Q: The target is a nonstructural protein from unclassified Microviridae.

Target sequence: MKHAVFSVRDTCVGSFLLPMFFQNGAAAVRALGDAVNRPDKDNNFHQHPEHYQLYRVGDFDDETGMLESQVPEFLVDCQSLVR

Starting antibody Fv, numbered sequentially along each chain: VH: EVQLQESGPSLVKPSQTLSLTCSVTGDSISDSVWSWIRKFPGNKLEYMGYIHLEGRASYHPSLKSRISITRDTSKNQYYLQLNSVTTEDTATYYCASGAFEVWGAGTTVTVSS VL: DIVLTQSPATLSVTPGDSVSLSCRASQSVFSSVHWYQQKSHESPRLLIKYASFRASGIPSRFSGSGSGTDFTLSINSVETEDFGMYFCQQLNRLPFTFGGGTKLEIK

All structures and outcomes here are computed rather than measured, so real binding may differ.

The first design combines heavy-chain Y50->N with light-chain R93->Q and F96->N. What do the original residues do, and how does it fare?

A: Heavy-chain Y50, in CDR-H2, lies against target F74 and V76 and hydrogen-bonds to the side chain and backbone of D77. In CDR-L3, R93 hydrogen-bonds to target T11 and F96 meets F74. The design ranks far below the start, which remains the reference. The model cannot place it reliably, so its contacts are unknown. Removing both aromatic rings around target F74 is a plausible cause.

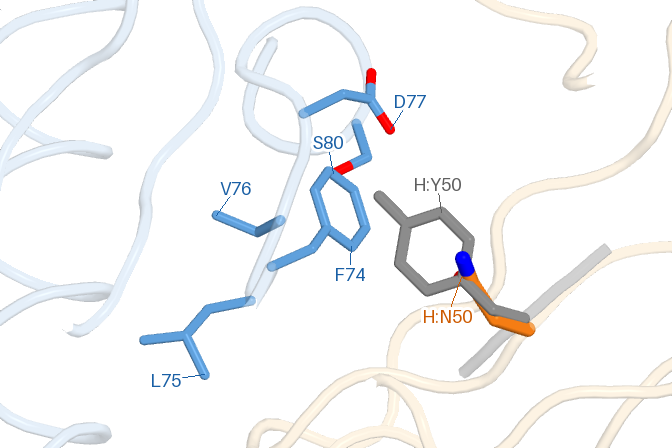
Heavy-chain Y50->N, laid onto the earlier design's pose near target F74, V76 and D77, with the old side chain gray, the new one orange and target residues blue. The close-ups each come from a single predicted structure, whose polar contacts are dashed; the text counts only contacts that most of the models share.

Q: What about heavy-chain Y50->F and E54->D, with light-chain L91->V?

A: Besides Y50, this alters heavy-chain E54, which touches target V29, and light-chain L91, which grazes target Q53 and Y55. The modelled interaction gets weaker. F50 still meets F74, but without the hydroxyl it has no bonds to D77, and heavy-chain S58 loses its bond to D77 too. D54 and V91 make only faint contact. The lost hydrogen bonds probably matter, though no mutation is isolated.

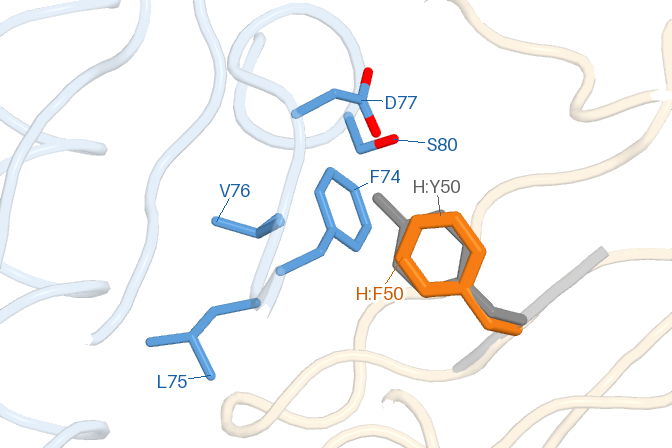
Heavy-chain Y50->F beside target F74, V76 and D77.

Q: And heavy-chain V33->F and E54->V, with light-chain F30->Y?

A: V33, in CDR-H1, rests on target L75, E54 on V29, and F30, in CDR-L1, on C12, V13 and G14. The ranking is about the same. F33 adds target F74, V54 adds A26, and Y30 hydrogen-bonds to the C12 backbone. These extra contacts bring no net gain, and the mutations are not kept.

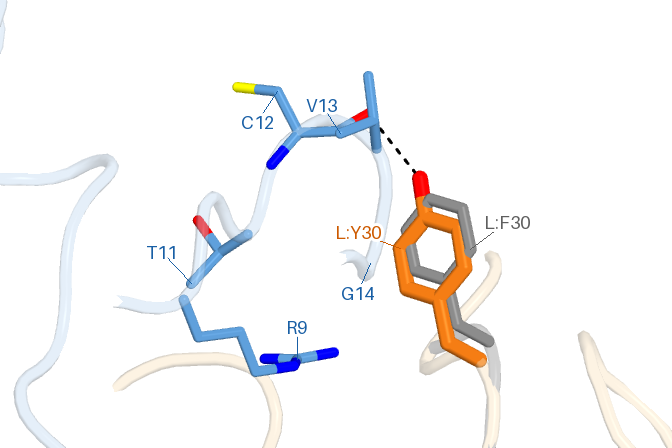
Light-chain F30->Y beside target C12, V13 and G14.

Q: What does light-chain L94->M do alone?

A: L94, in CDR-L3, sits against target D77. Predicted binding is essentially unchanged. Methionine only brushes D77, while the backbone of light-chain L91 gains a hydrogen bond to target Q53. Either nonpolar side chain seems acceptable.

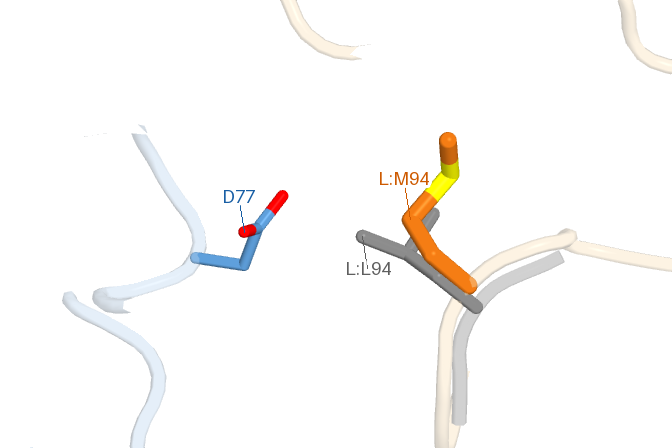
Light-chain L94->M beside target D77.

Q: And heavy-chain R56->K?

A: R56, in CDR-H2, hydrogen-bonds to the backbone of target S80 and V82. The design ranks level with the reference. Lysine keeps those bonds and leans on S80, so another long, positive donor apparently does the same job.

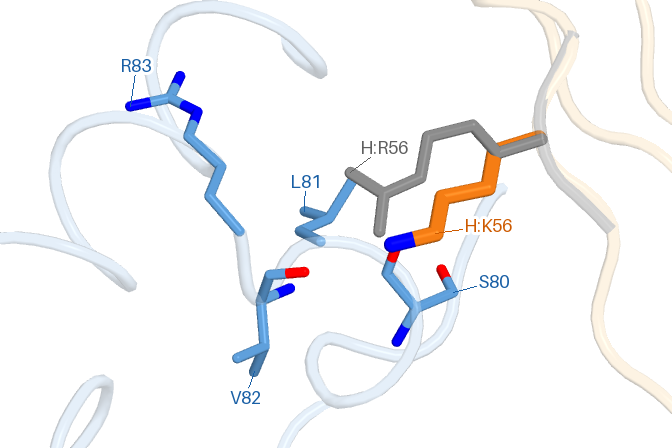
Heavy-chain R56->K near target S80 and V82.

Q: How about light-chain S31->N?

A: S31, in CDR-L1, has no consistent contact with the target. The ranking hardly moves. Asparagine makes no lasting contact either, which probably explains the indifference.

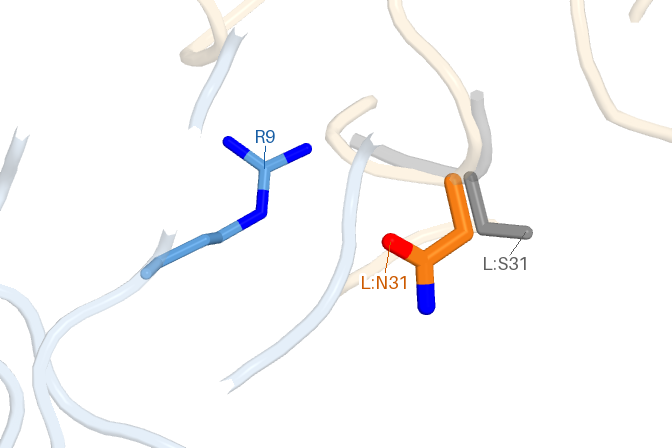
Light-chain S31->N, with target R9.

Q: What happens with light-chain Y50->W?

A: This tyrosine, in CDR-L2, covers target V71 and P72 and hydrogen-bonds to the P72 backbone. By the model, the design is about as likely to bind as before. Tryptophan preserves all that and also reaches target R9, F16 and Y55. There is room for a larger ring, but filling it earns nothing evident.

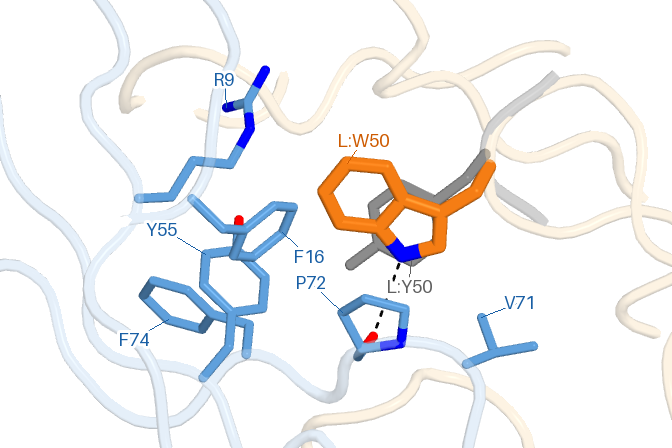
Light-chain Y50->W among target R9, F16, Y55, V71 and P72.

Q: And heavy-chain L53->P?

A: L53, in CDR-H2, touches target G25 and L75. The modelled interaction holds steady. Proline trades L75 for A26 and V29. Elsewhere on the heavy chain, D31 meets target N24 and Y50 bonds to S80, while S58 lets go of D77. Gains and losses may cancel, and the start is still the reference.

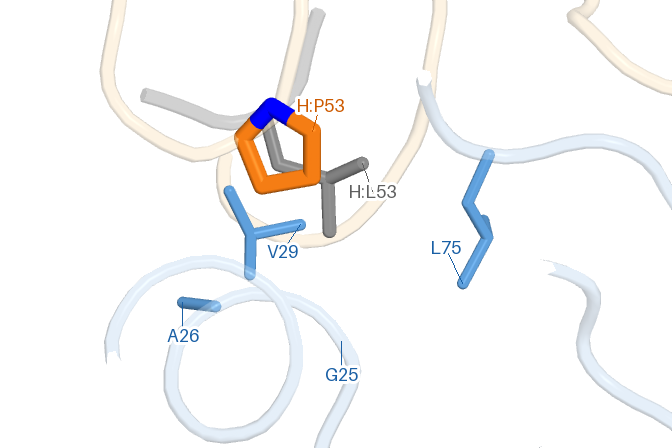
Heavy-chain L53->P near target G25, A26, V29 and L75.

Q: What of heavy-chain Y50->H, L53->V and E54->D, with light-chain S32->G?

A: The heavy-chain residues span target F74 to D77, G25 and V29, and light-chain S32 hydrogen-bonds to target R9. This is predicted to impair binding greatly. H50 hardly reaches F74 or D77, V53 shifts to A26 and V29, D54 only skims L81, and G32 loses R9. New contacts from heavy-chain H52 and S58 to target S80 do not compensate. Loosening the hold on both D77 and R9 is a likely explanation.

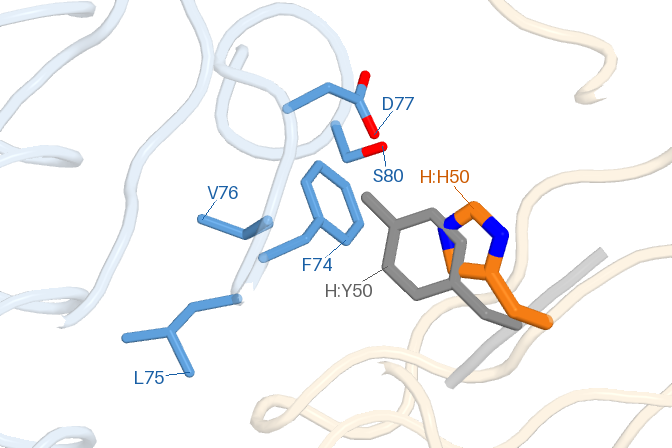
Heavy-chain Y50->H beside target F74, V76 and D77.

Q: And heavy-chain V33->F, H52->W and R56->D?

A: V33 touches target L75, H52 lies against V76 and L81, and R56 bonds to the S80 and V82 backbone. The design ranks much lower. F33 keeps L75 and W52 adds V29, but D56 loses contact, and heavy-chain S58 switches from target D77 to S80. Short, negative aspartate cannot donate to backbone carbonyls, making it a suspect, although the bulk of W52 could also contribute.

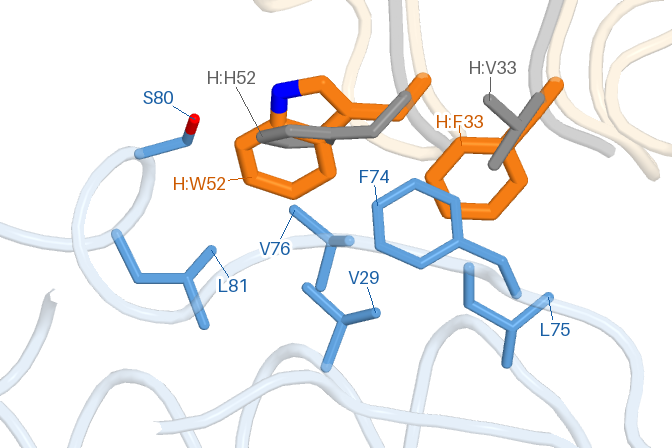
Heavy-chain H52->W and V33->F near target V29, L75, V76 and L81.

Q: How do heavy-chain R56->K and A99->N fare with light-chain L94->M and F96->W?

A: R56 holds the target backbone at S80 and V82, A99 in CDR-H3 touches E73, L94 touches D77, and F96 meets F74. The modelled interaction gets stronger, and this design becomes the reference. K56 keeps only the S80 bond, N99 and M94 just graze their partners, and W96 stays on F74. Since K56 and M94 were each neutral alone, W96, N99 or the combination may be responsible. A broader ring against F74 is plausible, but the contacts do not settle it.

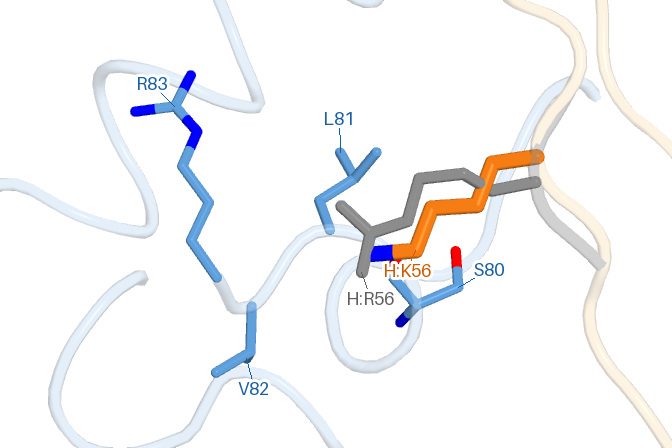
Heavy-chain R56->K near target S80 and V82.

Q: What does heavy-chain E54->L do on that background?

A: In this reference, E54 touches target V29 and R30 and forms a salt bridge with R30. The mutation is predicted to improve binding and is carried forward. Leucine lies across A26, V29 and R30 on the target helix. Light-chain N92 also gains a bond to the target T11 backbone, and M94 settles against D77. Covering this largely nonpolar patch seems worth more than the salt bridge. Valine brought no gain earlier, but it is shorter and came with other mutations.

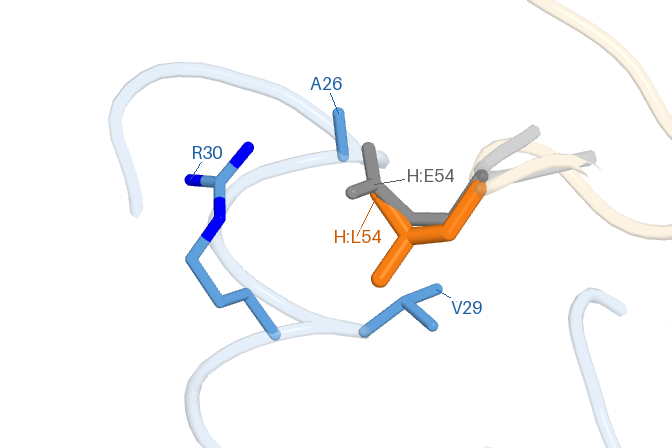
Heavy-chain E54->L beside target A26, V29 and R30.

Q: What about heavy-chain L54->Q with light-chain F30->Y and N92->Y?

A: L54 covers that helix patch and F30 covers target C12 to G14. N92, in CDR-L3, hydrogen-bonds to target R9 and the T11 backbone, and through its own backbone to Q53. The design is far less likely to bind, by the model. Q54 retains only V29, and Y30 gives up C12 while bonding to the V13 backbone. Y92 keeps the T11 and Q53 bonds but merely rests against R9. The lost R9 bond and reduced helix coverage probably both hurt.

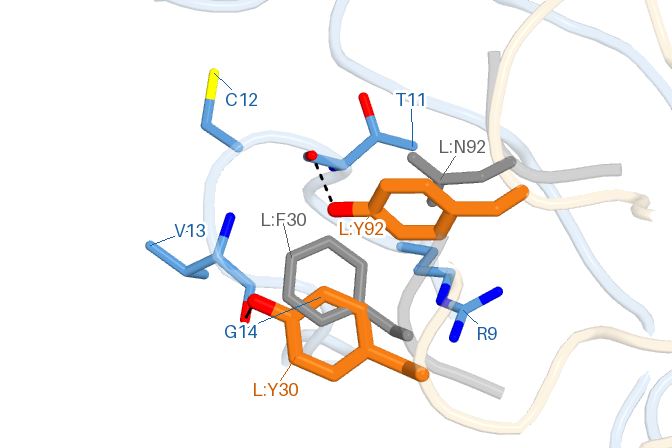
Light-chain N92->Y and F30->Y near target R9, T11, C12, V13 and G14.

Q: And heavy-chain I29->V with light-chain S31->N and F53->T?

A: Neither I29, in CDR-H1, nor S31 holds a steady contact, while F53, in CDR-L2, leans on target V71. The design ranks higher and becomes the reference. V29 and N31 also lack steady contacts, and T53 only brushes V71, so the contacts do not explain the gain. N31 was neutral alone on the starting design.

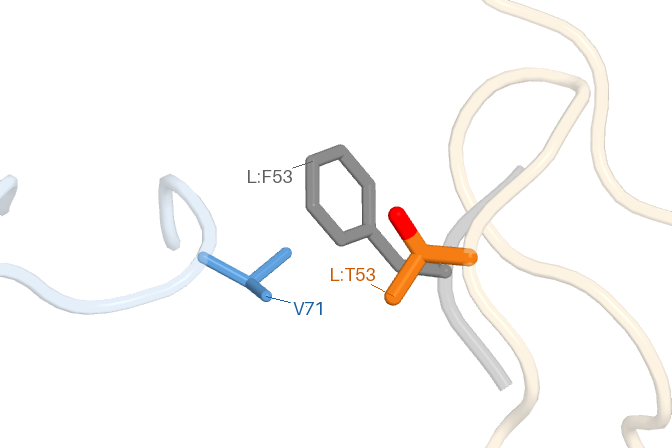
Light-chain F53->T beside target V71.

Q: What happens with light-chain F30->L, L91->Y and R93->Q?

A: F30 covers target C12 to G14, L91 grazes Q53 and Y55, and R93 now only skims T11, C12 and Q53. The modelled interaction gets much weaker. L30 leaves C12 and V13 for R9 and T11, Y91 meets Y55 and bonds through its backbone to Q53, and Q93 makes little contact. Hydrogen bonds vanish from heavy-chain S58 to target D77, and from light-chain Y50 and N92 to target P72 and T11. Losing the ring at 30 or crowding position 91 may shift the wider fit.

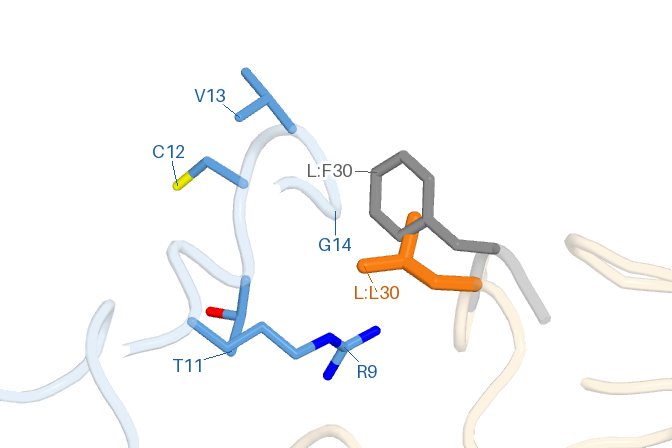
Light-chain F30->L near target R9, T11, C12, V13 and G14.

Q: And heavy-chain L54->F with light-chain L91->W, N92->F and M94->L?

A: L54 covers the target helix, L91 grazes Q53 and Y55, N92 bonds to R9, T11 and Q53, and M94 touches D77. This ranks below the reference. F54 and L94 keep their partners and W91 meets Y55, but F92 loses the R9 and T11 bonds. Light-chain F30 also slips off target C12 and V13, and light-chain Y50 loses its P72 bond. The large CDR-L3 rings likely disturb their neighbors and displace useful polar contacts.

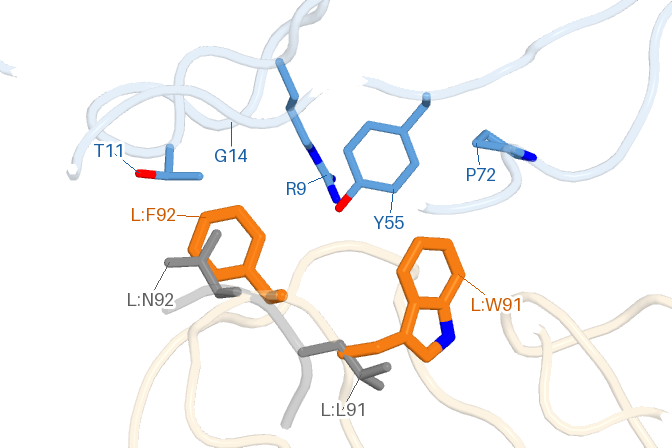
Light-chain N92->F and L91->W near target R9, T11, G14, Y55 and P72.

Q: What about heavy-chain Y50->F with light-chain F30->Y and N92->Y?

A: Y50 engages target F74, V76 and D77, F30 covers C12 to G14, and N92 bonds to R9, T11 and Q53. The predicted harm to binding is large. No trustworthy placement emerges, so new contacts cannot be read. Earlier designs carrying F50 or Y92 lost bonds to target D77 or R9 respectively, and this one may suffer both losses.

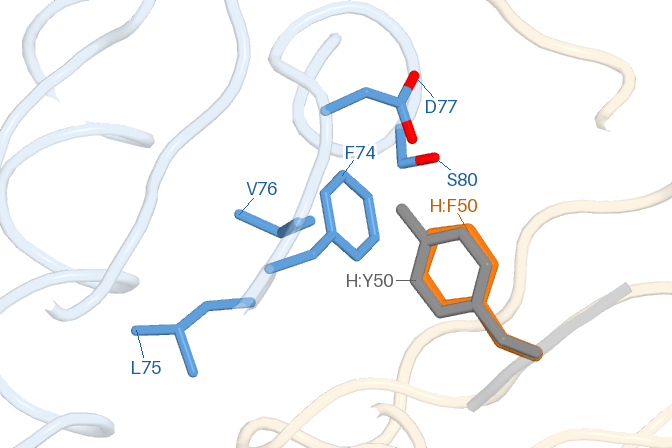
Heavy-chain Y50->F, with target F74, V76 and D77.

Q: Which design is best overall?

A: The one carrying heavy-chain I29->V, E54->L, R56->K and A99->N, with light-chain S31->N, F53->T, L94->M and F96->W. It ranks far above the start, and its interface is predicted with confidence.

Final sequence: VH: EVQLQESGPSLVKPSQTLSLTCSVTGDSVSDSVWSWIRKFPGNKLEYMGYIHLLGKASYHPSLKSRISITRDTSKNQYYLQLNSVTTEDTATYYCASGNFEVWGAGTTVTVSS VL: DIVLTQSPATLSVTPGDSVSLSCRASQSVFNSVHWYQQKSHESPRLLIKYASTRASGIPSRFSGSGSGTDFTLSINSVETEDFGMYFCQQLNRMPWTFGGGTKLEIK

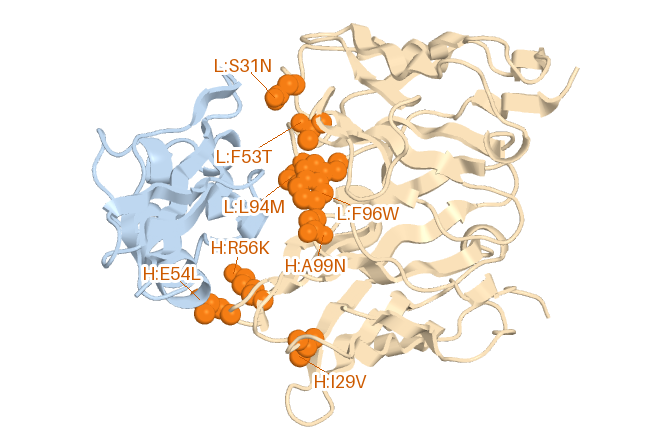
The whole final complex, with the target pale blue, the binder pale orange and side chains that differ from the start as orange spheres.

Q: So what does this target want from a binder?

A: The predictions favor aromatic and nonpolar cover for the target strand from F74 to V76, supplied by heavy-chain V33, Y50 and H52 and light-chain W96. Heavy-chain Y50 and S58 add hydroxyls for target D77. On the target helix around A26, V29 and R30, the clearest single gain comes from leucine at heavy-chain 54.

On the light chain, they favor small polar S32 and N92 for target R9, an aromatic at 30 over C12 to G14, and tyrosine or tryptophan at 50 by V71 and P72. Heavy-chain 56 accepts arginine or lysine, and light-chain 94 leucine or methionine.

They argue against replacing heavy-chain Y50, putting aspartate at heavy-chain 54 or 56, and placing bulky rings at light-chain 91 or 92, though these warnings all come from combined mutations. Extra contact alone does not reliably improve predicted binding, especially when it costs hydrogen bonds to target D77 or R9.